# A nanobody on a helical face of adenine phosphoribosyltransferase

The surface this nanobody covered on adenine phosphoribosyltransferase from Neisseria meningitidis serogroup B was mostly the exposed side of one helix, bordered by loops and part of a second helix. Charged side chains lay there among aliphatic ones, a tyrosine and a methionine. Every structure and binding outcome described here was computed, and none was measured.

Target sequence: MLVHPEAMSVGALADKIRKIENWPQKGILFHDITPVLQSAEYFRLLVDLLVYRYMDQKIDIVAGLDARGFIIGAALAYQLNVGFVPIRKKGKLPFETVSQSYALEYGEAAVEIHTDAVKLGSRVLLVDDLIATGGTMLAGLELIRKLGGEIVEAAAILEFTDLQGGKNIRASGAPLFTLLQNEGCMKG

Starting nanobody sequence: EVQLVESGGGVVQPGGSLRLSCAASGFTFSSYFMSWVRQAPGKGPEWVSSISSFGTLAVYADSVKGRFTISRDNSKNTLYLQMNSLRPEDTALYYCARDGRLKRRGGSGGGDDHSSQGTLVTVSS

A model of the two together, with the target as the first chain:
């Protein structure tokens, strides 16, 4: 039997993303990438798209944001033959860390990275699953810059263009690549 | 030893079709992205298409999009290029190349490990 994989499109990824109204709280339309991850074909497509973009660039290390950025970033780092570093919610990393706070609609959150995660001048790719307002990504970018890393690009699967996260990230001086861009109201 | 052997070339009229094959040996075929590259008489190499290790991503040069389809069969260590709606400007020597993940293939997308002769495609009335 011949293996004839017809090339799957980026649009096919969009169709696999599950949408959940009013989760985790009222007024939120959550975009769940779990169906993409559960499918060998879609998960492979996702990673192959990112590998193809970055395979001939000088990436020294991939960083991923808690928690779905870990899954995507680790698979990508493995394929690019580079190391992976997690950026975790405050309190989740042992050993010495540096922190960065960012605002939420109700309160504040923080993320941390190990002080030895990135060598001065390292070329870093920062990955997450979604860009909404950009707060978590911006915090991650700041952590990498605090360690002296050079941002090659921030990358994500999906960007909500009406929430201005992409604009905010680019204004911070970081290039941003997203596979999918949606326009629409997060409030449903 | 890495070996790539192309076949399926020939003479065809404009609008016709051909299917190229590339038999690979001497390496773990399923671990590599693979590419087709062509070289027309008097011109430098031109990247045509690439396919990911398990075939889920395929990318094409603008000049061949919609007409050519790259595929692979990892159980047979074989790469394919289906060429439809052929035009005289598709006349070239076609060869396959292993995509060097850590190294630049030439700017035209191929040739860092290949030692193949290629297969000639001629599109003419």

Numbering runs sequentially along each chain and follows no antibody scheme. At the start, binder Phe33 in CDR1 lay against target Asp48, Val51, Tyr52 and Met55. The binder's CDR2 region covered the helix from Arg44 to Tyr52, and its CDR3 reached Met55 through binder Arg101. Each design carried one edit and was compared with the incumbent, the best design up to that point.

## CDR1 and CDR2 along the helix

The first design, with aspartate in place of Phe54 in CDR2, was predicted to weaken binding. The phenyl ring had rested on target Arg44, and without it the nanobody could not be placed with confidence. An acid beside an arginine looks attractive on paper, but the useful contact was probably a nonpolar surface lying along the arginine side chain.

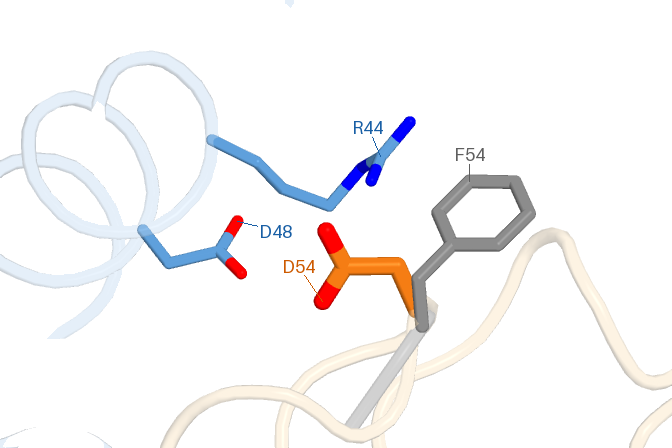
Aspartate (orange) in place of binder Phe54 (gray), laid onto the earlier pose, with target Arg44 and Asp48 in blue. Throughout, dashed lines are the polar contacts of just the one model drawn; the description keeps to bonds found in a majority of the models.

Phenylalanine in place of Ala58, at the end of CDR2, also decreased predicted affinity. The alanine had only grazed target Ala7, and the edited nanobody had no reliable pose. There may have been too little room for a ring beside the target's N-terminal segment.

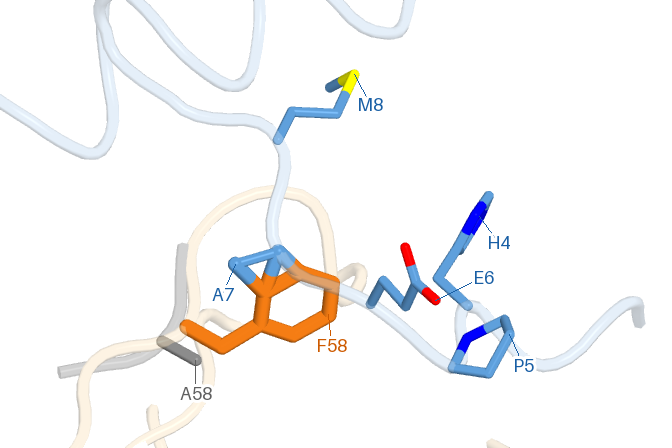
Phenylalanine in place of binder Ala58, with the target segment from His4 to Met8.

Tryptophan in place of Phe33 was predicted to strengthen binding, and this design became the incumbent. The pose shifted, but the indole kept the phenyl ring's partners, target Asp48, Val51, Tyr52 and Met55. The larger ring plausibly covered this largely nonpolar patch more completely.

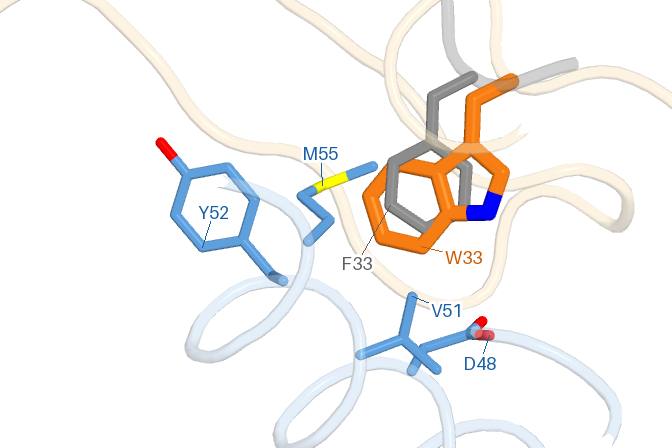
Tryptophan in place of binder Phe33, with target Asp48, Val51, Tyr52 and Met55.

With glutamate in place of Phe54, predicted affinity decreased sharply. The incumbent's ring still lay on target Arg44, whereas the glutamate design gave no dependable arrangement. Since the longer acid also failed, the trouble with aspartate was unlikely to have been reach alone.

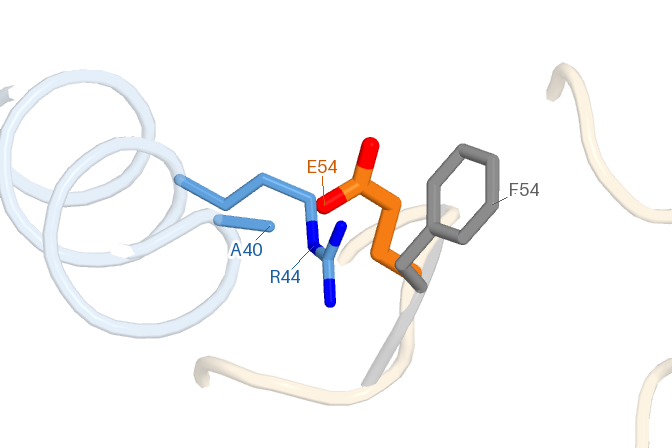
Glutamate in place of binder Phe54, laid onto the earlier pose, with target Ala40 and Arg44.

Lysine in place of Trp33 was predicted to weaken binding greatly. The indole had spanned the helix from target Asp48 to Met55, and no convincing complex emerged without it. Lysine could in principle pair with Asp48, but a thin, charged chain was presumably a poor cover for the neighbouring Val51, Tyr52 and Met55.

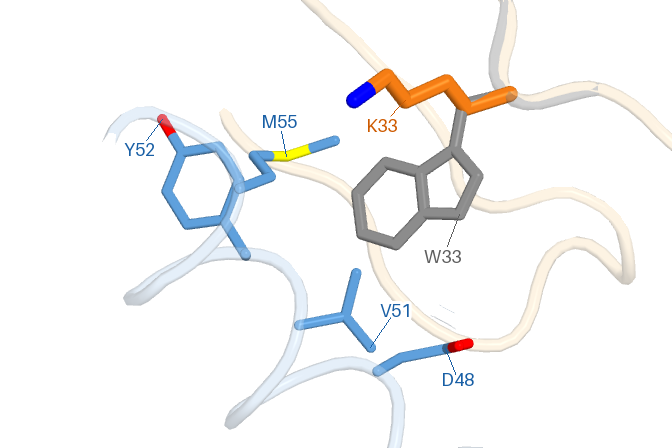
Lysine in place of binder Trp33, laid onto the earlier pose, with target Asp48, Val51, Tyr52 and Met55.

## The edges of the footprint

Tryptophan in place of Arg105 in CDR3 left predicted affinity about the same, so the edit was not kept. The arginine had leaned on target Lys58 and hydrogen bonded to the backbone of target Ile59. In the shifted pose the tryptophan found no lasting partner, which suggested that those peripheral contacts had contributed little.

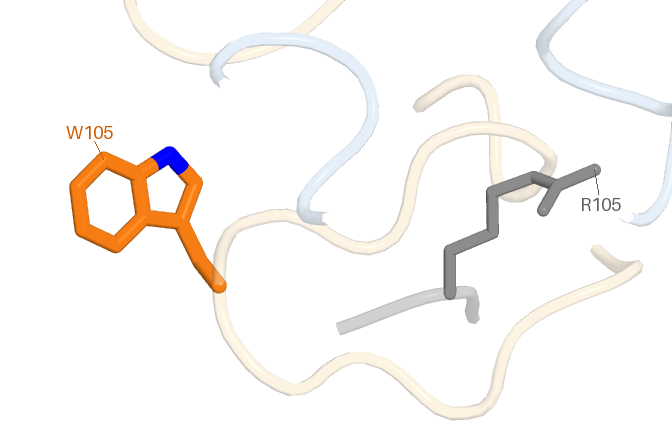
Tryptophan in place of binder Arg105, with the old binder laid onto the new pose and no target residue near enough to draw.

Leucine in place of Phe54 made no appreciable difference to predicted binding, and phenylalanine stayed. The pose moved, but leucine lay against target Arg44 as the ring had. Set beside the two acids, this implied that the position needed a hydrophobic side chain, though not necessarily an aromatic one.

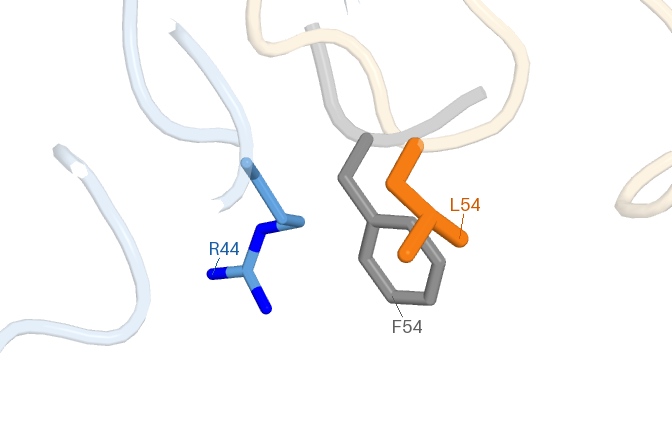
Leucine in place of binder Phe54, with target Arg44.

## CDR2 over the middle of the helix

Aspartate in place of Leu57 brought a large decrease in predicted affinity. The leucine had nestled against target Asp48, Leu49 and Tyr52, and the aspartate design could not be positioned reliably. The edit probably both removed hydrophobic packing and pressed one carboxylate toward another.

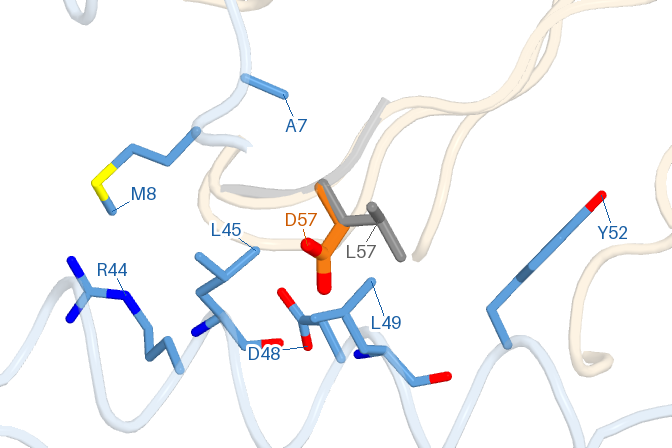
Aspartate in place of binder Leu57, laid onto the earlier pose, with target residues including Leu45, Asp48, Leu49 and Tyr52.

Serine in place of Thr56 increased predicted affinity and was carried forward with Trp33. In the incumbent, threonine had touched target Met8, Arg44 and Leu45; after a shift in pose, serine retained only Arg44 and Leu45. Removing the methyl group may have let the loop settle more comfortably, although the contacts alone did not explain the gain.

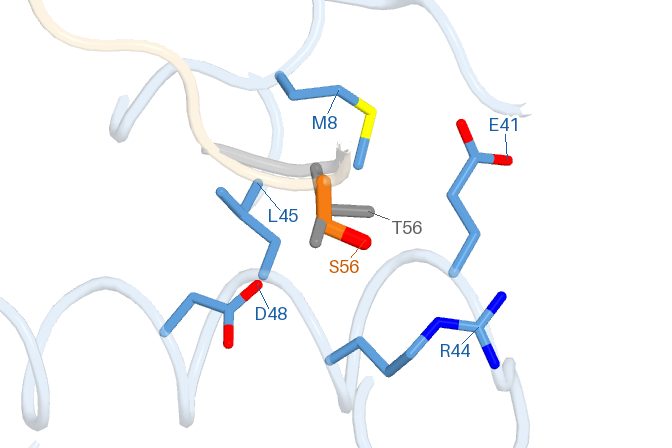
Serine in place of binder Thr56, with target Met8, Glu41, Arg44, Leu45 and Asp48.

## CDR3 and the central contacts

Phenylalanine in place of Asp112, late in CDR3, was predicted to strengthen binding and joined Trp33 and Ser56 in the incumbent. Neither the old nor the new side chain made a persistent contact with the target. The pose shifted, so an indirect effect through loop shape or charge was possible, but the cause remained unclear.

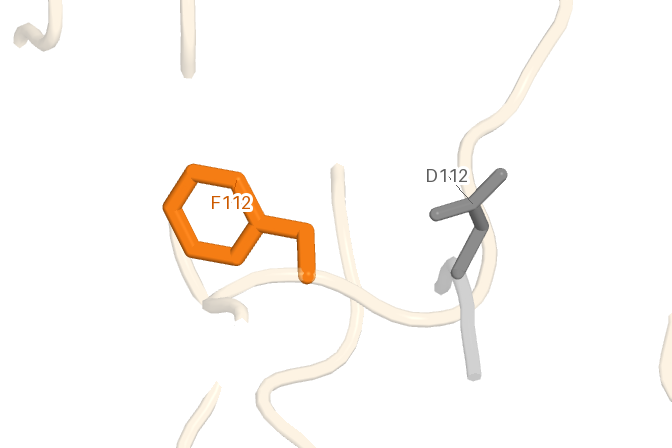
Phenylalanine in place of binder Asp112, with the old binder laid onto the new pose and no target residue near enough to draw.

Asparagine in place of Leu57 was predicted to weaken binding severely. By then the leucine touched target Leu45 as well as Asp48, Leu49 and Tyr52, while the asparagine design yielded no trustworthy pose. Asparagine is neutral, so charge repulsion could not account for both results at this position. Loss of hydrophobic packing fitted both.

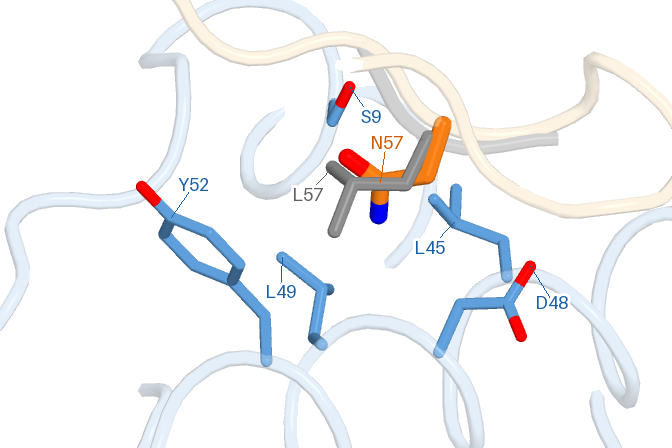
Asparagine in place of binder Leu57, laid onto the earlier pose, with target Ser9, Leu45, Asp48, Leu49 and Tyr52.

With threonine in place of Asp99, at the base of CDR3, predicted affinity decreased steeply. Threonine actually made fuller contact with target Met55, which the aspartate had only brushed. However, the pose shifted: binder Arg101 lost its packing against Met55 and its salt bridge to target Asp56, and binder Leu102 came off target Val51. The aspartate had probably helped hold CDR3 in a shape that presented those side chains.

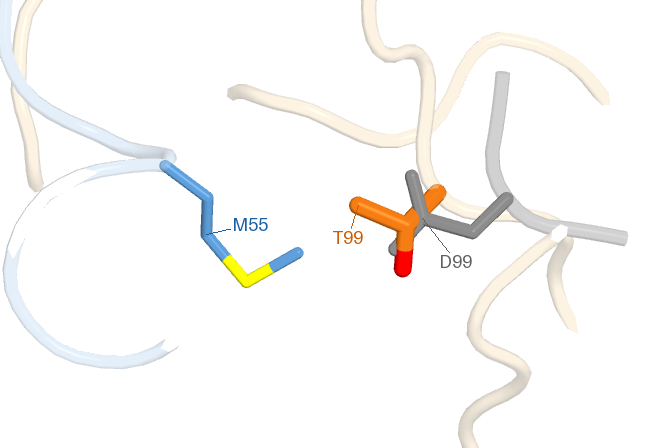
Threonine in place of binder Asp99, with target Met55.

Threonine in place of Ser52 in CDR2 was predicted to weaken binding. Like serine, it sat against target Asp48 and hydrogen bonded to it. The losses lay elsewhere, as binder Trp33 parted from Asp48 and binder Leu102 from target Leu80. The added methyl group seemed to disturb the surrounding fit even with the hydrogen bond intact.

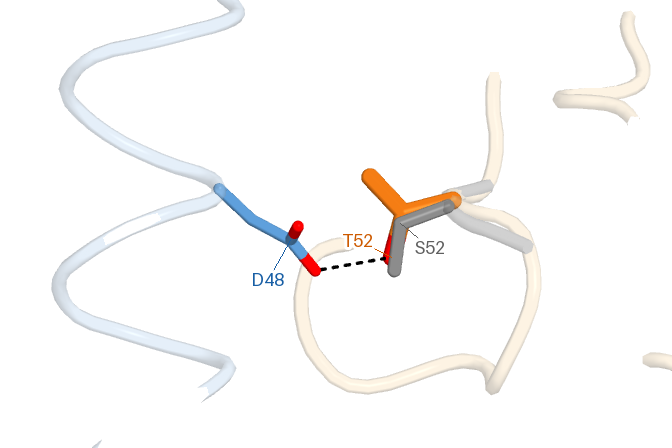
Threonine in place of binder Ser52, with target Asp48.

Isoleucine in place of Trp33 greatly decreased predicted affinity. Where the indole had covered target Asp48, Val51, Tyr52 and Met55, isoleucine left the nanobody's placement uncertain. Hydrophobicity alone was apparently insufficient, and the series at this position pointed to a need for a broad, flat ring.

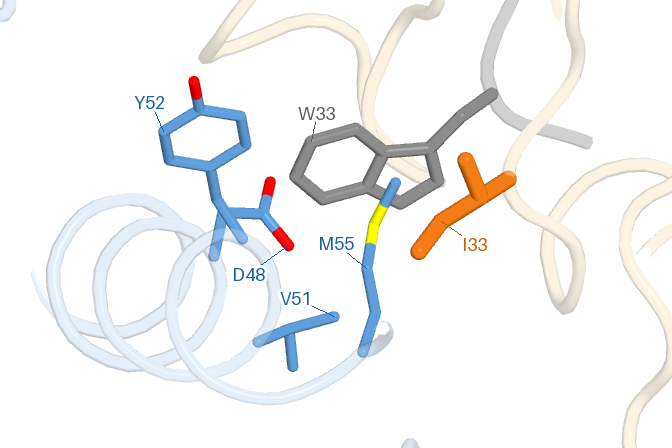
Isoleucine in place of binder Trp33, with target Asp48, Val51, Tyr52 and Met55.

Tyrosine in place of Gly106 in CDR3 left predicted binding essentially unchanged, and the incumbent stood. Glycine had skimmed target Lys58, and tyrosine formed no consistent contact. As at the neighbouring binder position 105, an added ring seemed to find nothing to hold.

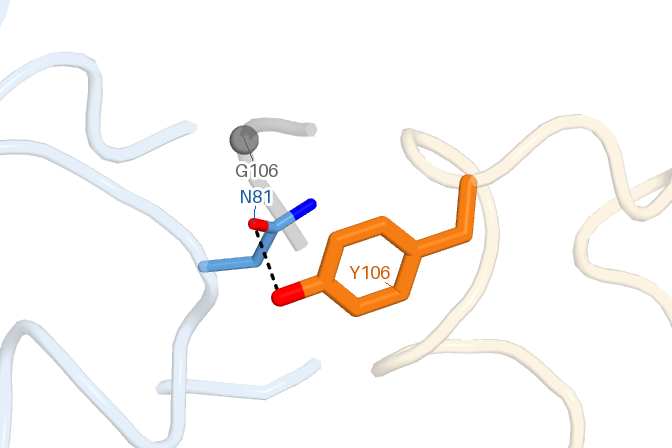
Tyrosine in place of binder Gly106, with the old binder laid onto the new pose and target Asn81 drawn.

## The interface as a whole

The best design of the series had tryptophan in place of Phe33, serine in place of Thr56 and phenylalanine in place of Asp112. It was predicted to bind far more strongly than the starting nanobody, and its interface was modelled with moderate confidence.

Final nanobody sequence: EVQLVESGGGVVQPGGSLRLSCAASGFTFSSYWMSWVRQAPGKGPEWVSSISSFGSLAVYADSVKGRFTISRDNSKNTLYLQMNSLRPEDTALYYCARDGRLKRRGGSGGGFDHSSQGTLVTVSS

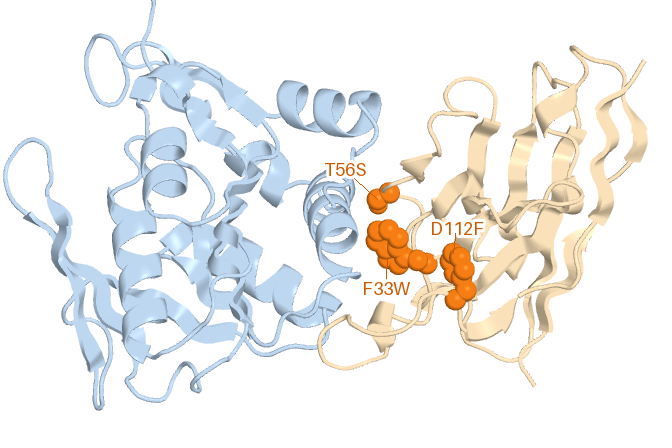
The whole final complex, with the target in pale blue, the binder in pale orange and the side chains that differ from the start as orange spheres.

The predictions favored a binder that covered the helix with well-shaped nonpolar side chains. That meant a large aromatic at position 33 over target Val51, Tyr52 and Met55, leucine at 57 against target Leu45, Leu49 and Tyr52, and phenylalanine or leucine at 54 on target Arg44. Between these, serine was preferred to threonine both at 52, which hydrogen bonded to target Asp48, and at 56.

Binder Val59 on target Tyr52, binder Arg101 paired with target Asp56, and binder Leu102 against target Val51, Met55 and Leu80 completed the interface, although none was edited. Elsewhere in CDR3, the predictions favored aspartate at 99, apparently as a support for the loop, and phenylalanine at 112 for no evident reason, while rings at 105 and 106 added nothing. The edits they argued against were acids at 54, polar side chains at 57, lysine or isoleucine at 33, threonine at 99, and extra bulk at 52 or 58.